Mutating a minibinder against a sigma-70 region 4 protein

The target is an RNA polymerase sigma-70 region 4 domain-containing protein from Paenibacillus.

Target sequence: MESLILEITKEDKSAVKRLLSHYPKMMGTIEALRRKENRTKLEEQTLESWGRIVNELDSAMKMIEDEETRRIVEHRYIKAKKYKLTVDLFYSENLSERTIDRRLNAGIESITEALKRSEVI

Starting binder: DAALREIFGSEEDFEEIVSELSPPRGAALRRFAEAVRSGELANLSRLDIFLRAFQFLRGSDDAEEFIELIR

Computed backbone of the complex, before any changes:
Amino acid sequence: MESLILEITKEDKSAVKRLLSHYPKMMGTIEALRRKENRTKLEEQTLESWGRIVNELDSAMKMIEDEETRRIVEHRYIKAKKYKLTVDLFYSENLSERTIDRRLNAGIESITEALKRSEVI
Amino acid sequence: DAALREIFGSEEDFEEIVSELSPPRGAALRRFAEAVRSGELANLSRLDIFLRAFQFLRGSDDAEEFIELIR
């Protein structure tokens, strides 16, 4: 059976970028909650729901085939570095800003496809 | 409704969460849940609904701030 073509909208990509911008704080919260001996119900639900989302994001990151693309996305979004710092780092590795932008967009598209396939979005 | 269950668990889990919050935050969370159930937020994707709940969980006790997010 042929697979359906996934259509990625600008809204889908915007939501993924917003989710990724929260990734470091979500991870910090999850780690802190895991260390607690006594959690409120809200904290338990937070750990479960945020943990699931983070796991899906981690899996989507691993699905990015091109290692260079993955490194750029990781620096920009997972390590939460500003765009300028990401450009400066990879410019020193002989990549133009245009190439860096294309790799960021390709990485976001890859992540968006993975999240739509797993029905996160 | 599926989004609320994914974020806050069963109806029983949700009520326990509300009972743990200050009254202003509990009221704001109930209004958020009602907006989701009523279709008031039907223009938002499941992910956008999750992100708004995430901001609520990280926010202050200021219920007005949370209510502004659902507008």
């Amino acid at each position: 059976m042929e697979s359906l073509i996934l259509e990625i909208t600008k809204e889908d990509k915007s939501a993924v970028k917003r989710l990724l911008s929260h990734y470091p704080k979500m991870m910090g919260t999850i780690e802190a909650l895991r260390r607690k001996e006594n959690r409120t119900k809200l904290e338990e639900q937070t750990l479960e729901s945020w943990g699931r989302i983070v796991n899906e994001l981690d899996s989507a990151m691993k699905m990015i085939e091109d290692e260079e693309t993955r490194r750029i996305v990781e620096h920009r979004y997972i390590k939460a570095k500003k765009y300028k710092l990401t450009v400066d780092l990879f410019y020193s590795e002989n990549l133009s800003e245009r190439t860096i932008d294309r790799r960021l967009n390709a990485g976001i598209e890859s992540i968006t496809e993975a999240l739509k396939r797993s029905e996160v979005i | 409704d599926a989004a609320l269950r994914e974020i806050f668990g069963s109806e029983e889990d949700f009520e326990e969460i509300v009972s743990e919050l200050s009254p202003p935050r509990g009221a704001a969370l109930r209004r958020f849940a009602e907006a989701v159930r009523s279709g008031e937020l039907a223009n938002l994707s499941r992910l956008d609904i999750f992100l708004r709940a995430f901001q609520f969980l990280r926010g202050s006790d200021d219920a007005e701030e949370f209510i502004e997010l659902i507008r």

Every structure and outcome here is a computed prediction, untested by experiment.

1. Problem: Binder L47, in helix 4, rests against target A15, L19 and I121. How does L47F affect predicted recognition of the target? Solution: Recognition suffers relative to the parent, meaning the best design so far. The mutant cannot be placed reliably, perhaps because a rigid ring is too bulky for this nonpolar patch. The parent stays.

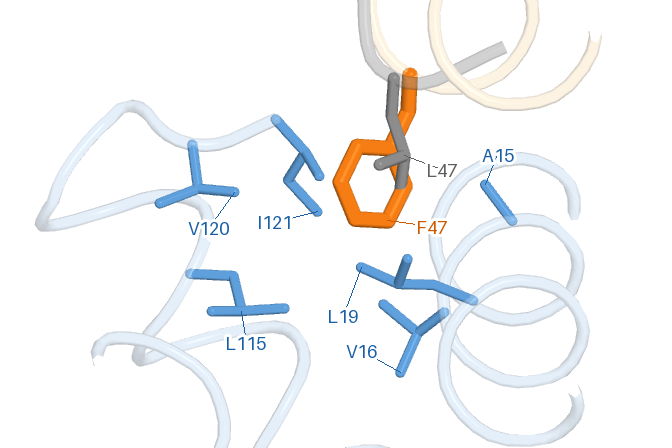
L47F near target A15, L19 and I121, with the old side chain gray, the new one orange and target residues blue. Each close-up shows one of several predicted models, with close polar atoms joined by dashes; only those that persist from model to model count as bonds in the text.

2. Problem: Binder F54, in helix 4, lies against target H22, M26 and W50. Does F54R make the binder stickier in the prediction? Solution: No, less sticky, and its position on the target becomes uncertain. A charged side chain probably suits the greasy surface of M26 and W50 poorly. F54 is retained.

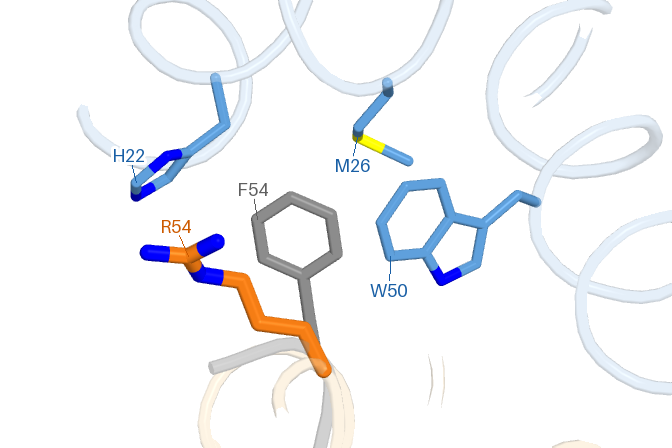
F54R beside target H22, M26 and W50.

3. Problem: Binder E6, in helix 1, grazes target S49 and R52, while binder D13, in helix 2, leans on target K41 and forms a salt bridge with it. Is E6A+D13P predicted to lose affinity? Solution: Yes, affinity is lost, and no dependable arrangement emerges. Proline removes the charge facing K41 and may disturb the helix, but the two mutations cannot be judged separately. Both are dropped.

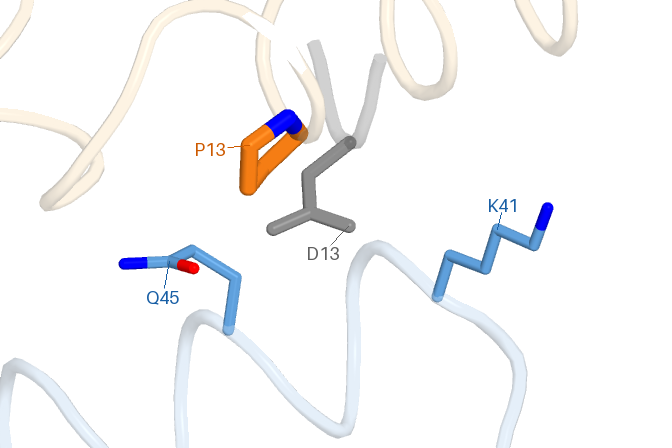
D13P with target K41 and Q45.

4. Problem: Binder E20, in helix 2, sits against target T40 and K41 and hydrogen-bonds to the backbone of K41 and L42. Does modelled binding survive E20R intact? Solution: No, it weakens, and the docking is uncertain. Glutamate probably caps the exposed backbone NH groups at the start of a target helix. Arginine cannot accept those hydrogen bonds and brings positive charge toward K41. The parent stands.

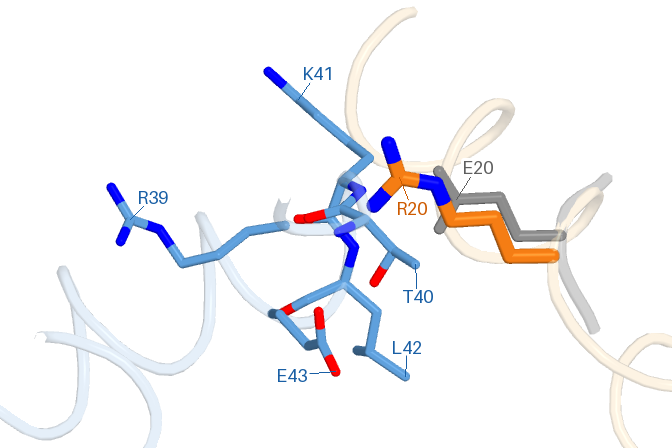
E20R, overlaid on the parent's pose, near target T40, K41 and L42.

5. Problem: Binder D13 pairs with target K41, and binder F50, in helix 4, nestles against target M26, W50 and I53. Does D13V+F50W enhance predicted binding? Solution: No, it reduces binding, leaving no trustworthy placement. Valine cannot form the salt bridge, and tryptophan may crowd the hydrophobic site. Either or both could be responsible, and neither is kept.

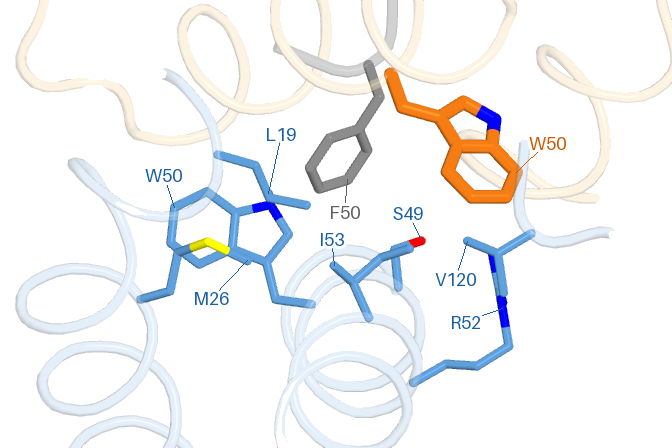
F50W among target M26, W50 and I53.

6. Problem: Binder R58, in helix 4, touches target K25, putting like charges close together. What does R58E do to predicted recognition? Solution: Recognition looks essentially the same. E58 still touches K25 and removes the repulsion, but forms no salt bridge. Meanwhile binder F50 loses target M26 and W50, and binder F54 loses target H22, which may offset any benefit. The parent is unchanged.

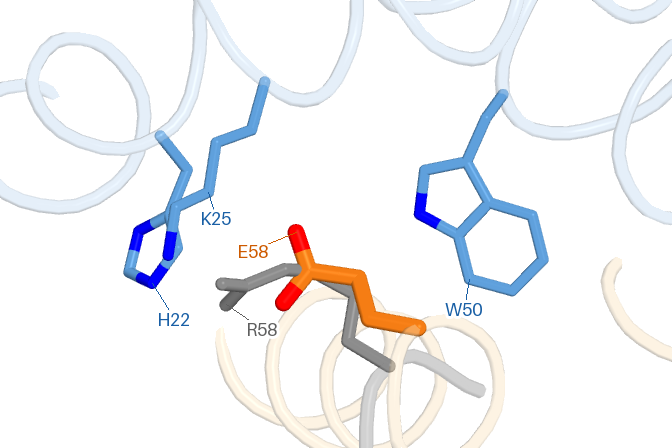
R58E near target H22, K25 and W50.

7. Problem: Binder E20 hydrogen-bonds to the backbone of target K41 and L42 and rests on T40 and K41. Is E20I predicted to make the binder stickier? Solution: No, far less sticky, with no reliable docking. Isoleucine offers nonpolar bulk but no hydrogen-bond acceptor, so it would probably leave those backbone groups without a partner. E20 stays.

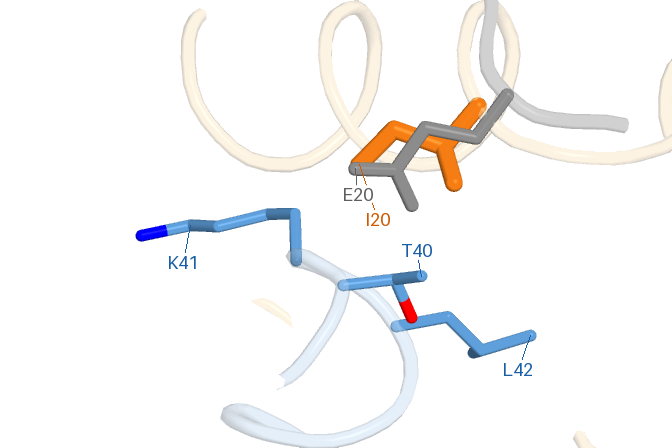
E20I, superimposed on the parent's pose, by target T40, K41 and L42.

8. Problem: Binder L47 contacts target A15, L19 and I121, and binder R58 lies against the like-charged target K25. Does L47V+R58Q lose affinity in the prediction? Solution: No, it gains affinity. V47 keeps the same partners with a smaller side chain, while Q58 only brushes target T29. A neater fit and relief of repulsion are both plausible, although removing the repulsion with R58E gave no net gain. Neither mutation is isolated, and the double mutant becomes the parent.

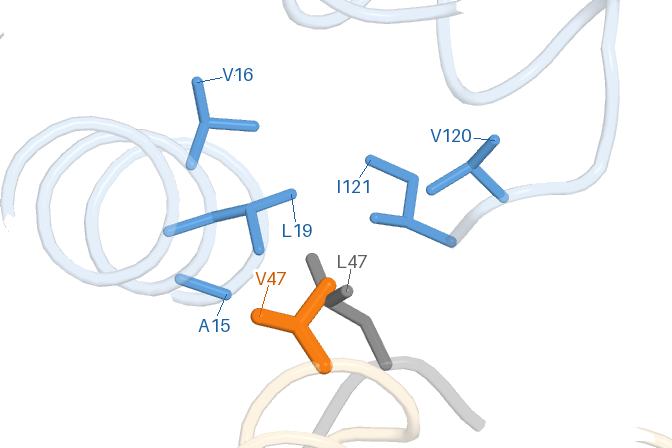
L47V against target A15, L19 and I121.

9. Problem: Binder L51, in helix 4, covers target R18, L19 and H22. Does computed binding come through L51T intact? Solution: No, it weakens. T51 reaches only H22. Elsewhere, binder Q58 gains target K25 and W50, while binder F54 loses target K25 and binder L57 loses target T46. Threonine is probably too short and polar to cover L19 and the hydrocarbon stem of R18. L51 is kept.

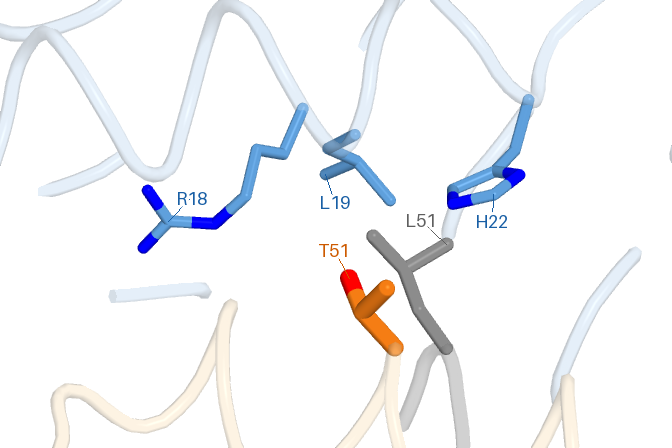
L51T facing target R18, L19 and H22.

10. Problem: Binder F8, in helix 1, leans on target L42. Is F8L expected to enhance binding? Solution: No, it reduces binding. L8 leaves L42 and only skims target Q45. Leucine is also hydrophobic, so the loss suggests that the ring's reach or shape matters, possibly within the binder's own core too. F8 remains.

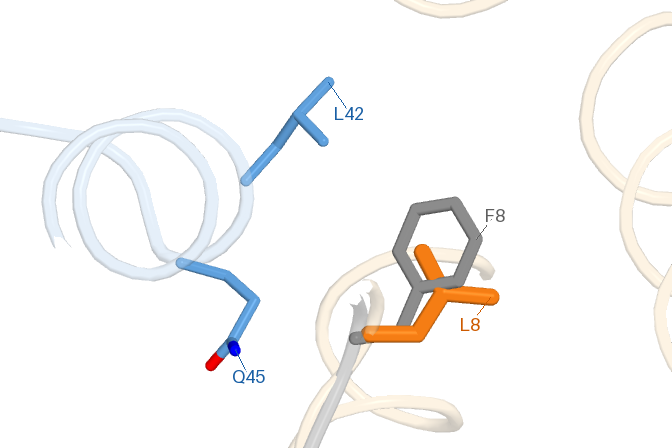
F8L near target L42 and Q45.

11. Problem: Binder Q55, in helix 4, has no lasting contact with the target. How does Q55D change predicted recognition? Solution: Recognition improves. D55 hydrogen-bonds to target H22 and forms a salt bridge with target K25, so a short acid appears to suit this basic edge. The backbone of binder I7 also gains a hydrogen bond to target Q45, and binder Q58 settles against target T29, though binder L57 loses target T46. This mutant is the new parent.

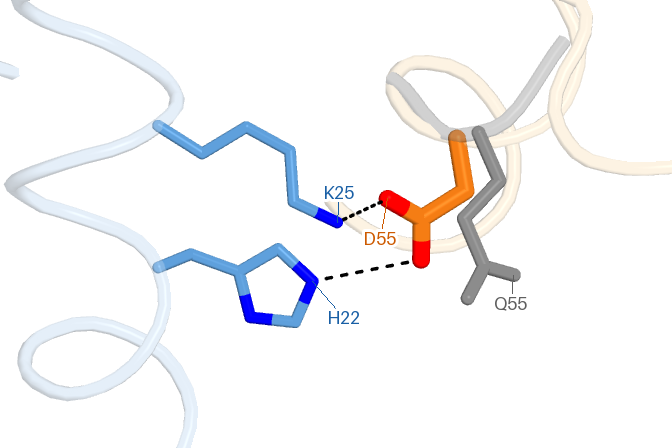
Q55D beside target H22 and K25.

12. Problem: Binder D61, in the loop after helix 4, makes no persistent target contact. Does D61V make the modelled binder stickier? Solution: Yes, stickier. V61 makes no persistent contact either, and binder Q58 loses its hydrogen bond and packing with target T29. The contacts do not explain the gain, which might arise from the loop's own conformation. V61 is carried forward.

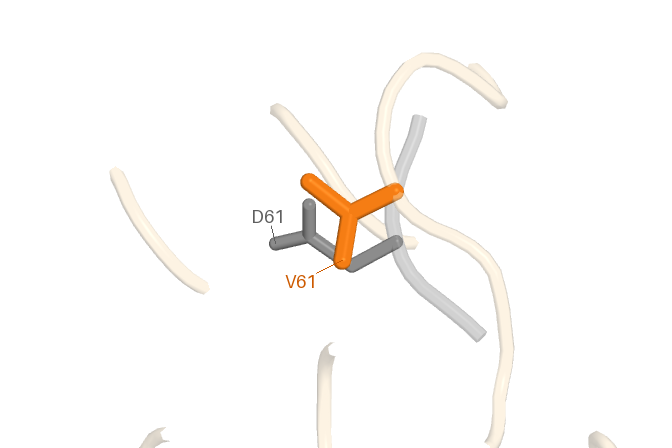
D61V, with no target residue near enough to draw.

13. Problem: Binder I7, in helix 1, rests on target W50, and its backbone hydrogen-bonds to target Q45 and S49. Does I7Q lose predicted affinity? Solution: Yes, affinity is lost. Q7 makes only glancing contact with those residues. Binder F50 gains packing with target L19, M26 and W50, but its backbone bond to W50 disappears. So do binder A53's contact with W50 and binder E6's backbone bond to target S49. A nonpolar side chain may help seat helix 1, and I7 is retained.

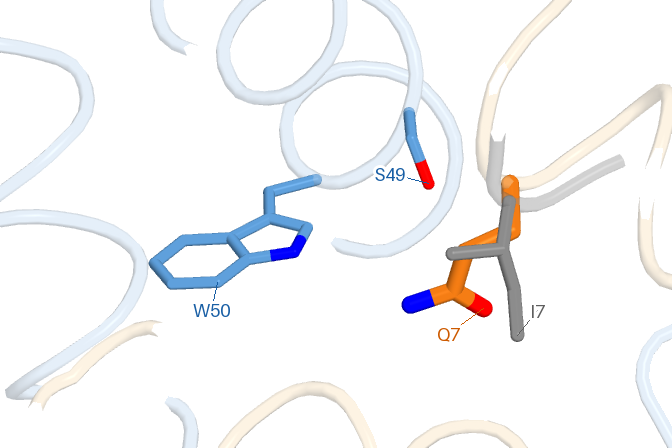
I7Q next to target S49 and W50.

14. Problem: Binder I17, in helix 2, touches target K41, L42 and Q45, and binder L51 touches target R18, L19 and H22. Does predicted binding survive I17V+L51K intact? Solution: No, it weakens sharply, and the mutant has no dependable position. Lysine would put positive charge near R18 and over nonpolar L19, while valine shortens the reach toward L42. L51T also did worse, which casts suspicion on position 51, but the separate effects are unknown. The parent stands.

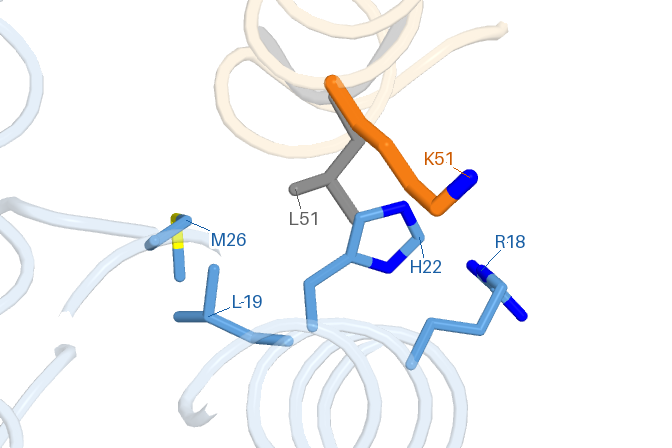
L51K, laid onto the parent's pose, near target R18, L19 and H22.

15. Problem: Binder D55 has a hydrogen bond to target H22 and a salt bridge to target K25. Does D55W enhance computed binding? Solution: No, it reduces binding. W55 still hydrogen-bonds to H22 and lies against both residues, but the salt bridge is gone. Binder F50 gains target W50, while binder I7 loses W50 and its backbone bonds to target Q45 and S49. Bulk seems a poor substitute for charge here and may shift the binder. D55 stays.

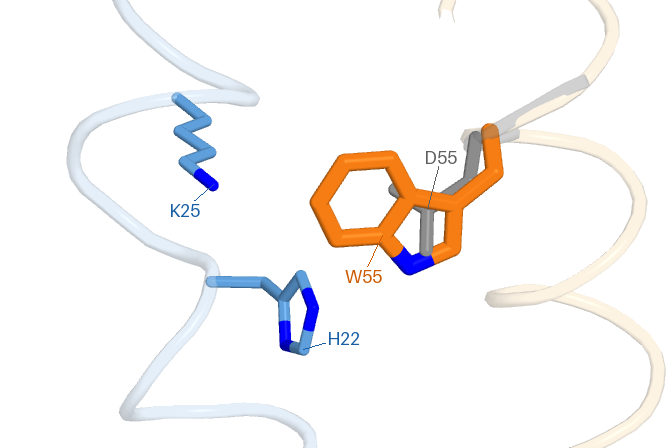
D55W against target H22 and K25.

16. Problem: Binder E20 lies along target T40 and K41, hydrogen-bonding to the backbone of K41 and L42. What effect does E20D have on predicted recognition? Solution: Recognition suffers. D20 has only slight contact with K41, and the hydrogen bonds vanish. Aspartate keeps the charge but is one methylene shorter, so together with E20R and E20I it suggests that both an acceptor and sufficient reach are needed. E20 is kept.

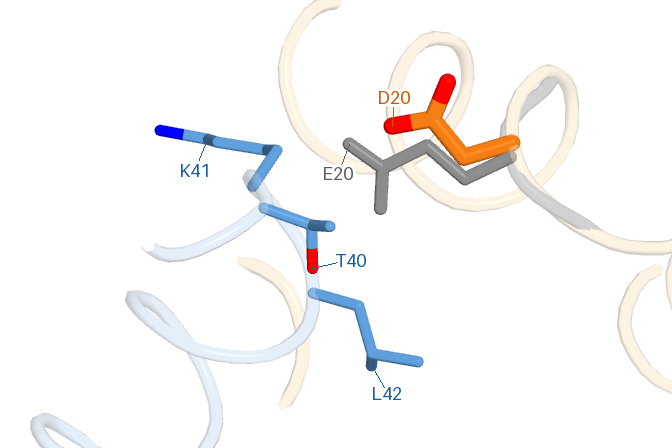
E20D near target T40, K41 and L42.

17. Problem: In the parent, binder F54 spreads across target K25, M26, T29 and W50. Is the binder expected to be stickier with F54V? Solution: Yes, stickier. V54 keeps M26 and W50, and binder F50 gains target L19 and M26. The backbone of binder E6 now bonds to target R52 instead of S49, while binder I7 loses its bond to target Q45 and its contact with W50. Unlike arginine, valine keeps this position nonpolar, and its small size may let F50 settle in more closely. This mutant becomes the parent.

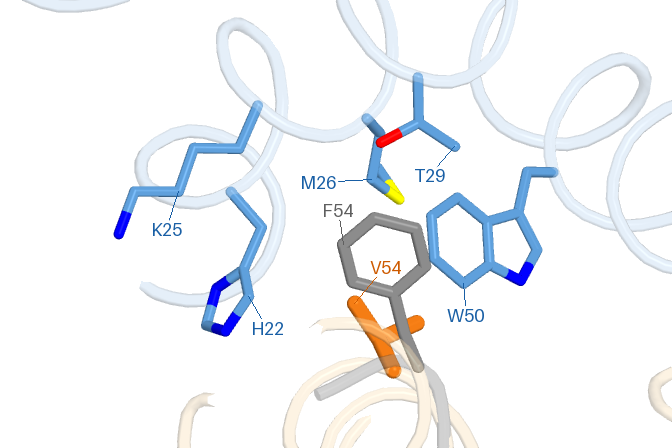
F54V beside target M26 and W50.

18. Problem: Binder F50 sits among target L19, M26, W50 and I53. Is F50Y predicted to lose affinity? Solution: Yes, a great deal is lost. Y50 hydrogen-bonds to target S49 but keeps only I53 of its former partners, and binder E6 loses its backbone bond to target R52. The hydroxyl probably draws the ring away from its hydrophobic seat, a cost the new bond does not repay. F50 remains.

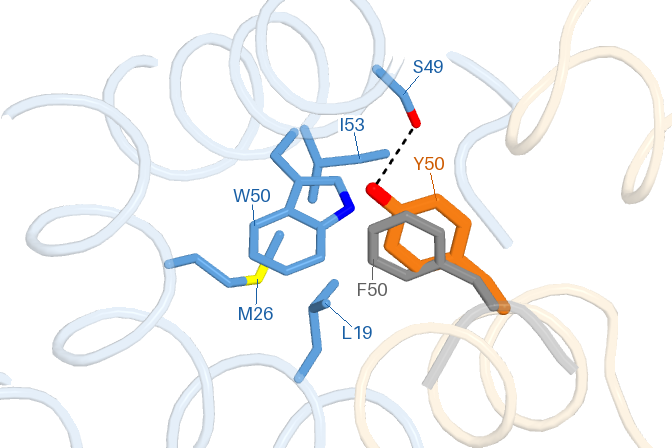
F50Y among target L19, M26, S49, W50 and I53.

The best design overall is mutant 17, which carries L47V+F54V+Q55D+R58Q+D61V. It is predicted to bind far better than the starting binder, and its interface is modelled with confidence.

Final binder: DAALREIFGSEEDFEEIVSELSPPRGAALRRFAEAVRSGELANLSRVDIFLRAVDFLQGSVDAEEFIELIR

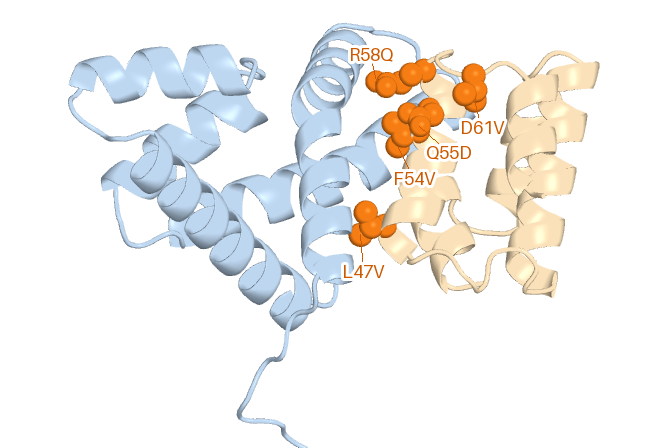
The final complex, with the target pale blue, the binder pale orange and side chains that differ from the start as orange spheres.

The predictions favor a closely fitted hydrophobic face on binder helix 4. Phenylalanine at 50 meets target L19, M26, W50 and I53, leucine at 51 covers target R18, L19 and H22, and valine at 54 meets target M26 and W50. Valine suits 47, although it was tried only alongside R58Q. Binder L57, never varied, rests on target L42 and W50.

Around that face, they favor an acid at binder position 55, which in the final model keeps its hydrogen bond to target H22 but not the salt bridge to K25. Neutral Q58 hydrogen-bonds to target T29 and the K25 backbone. Binder D48 pairs with target R18, and binder R46 bonds to the backbone of target E119, though neither was varied.

On helix 2, the predictions strongly favor glutamate at 20 to reach the backbone of target K41 and L42, with binder D13, E16 and I17 gathered around K41. They also prefer I7 and F8 in helix 1, and V61 for reasons the contacts leave open. They disfavor a ring at 47, a hydroxyl on the ring at 50, polar or charged replacements at 51 and 54, a bulky aromatic at 55, and a shorter, nonpolar or positive side chain at 20.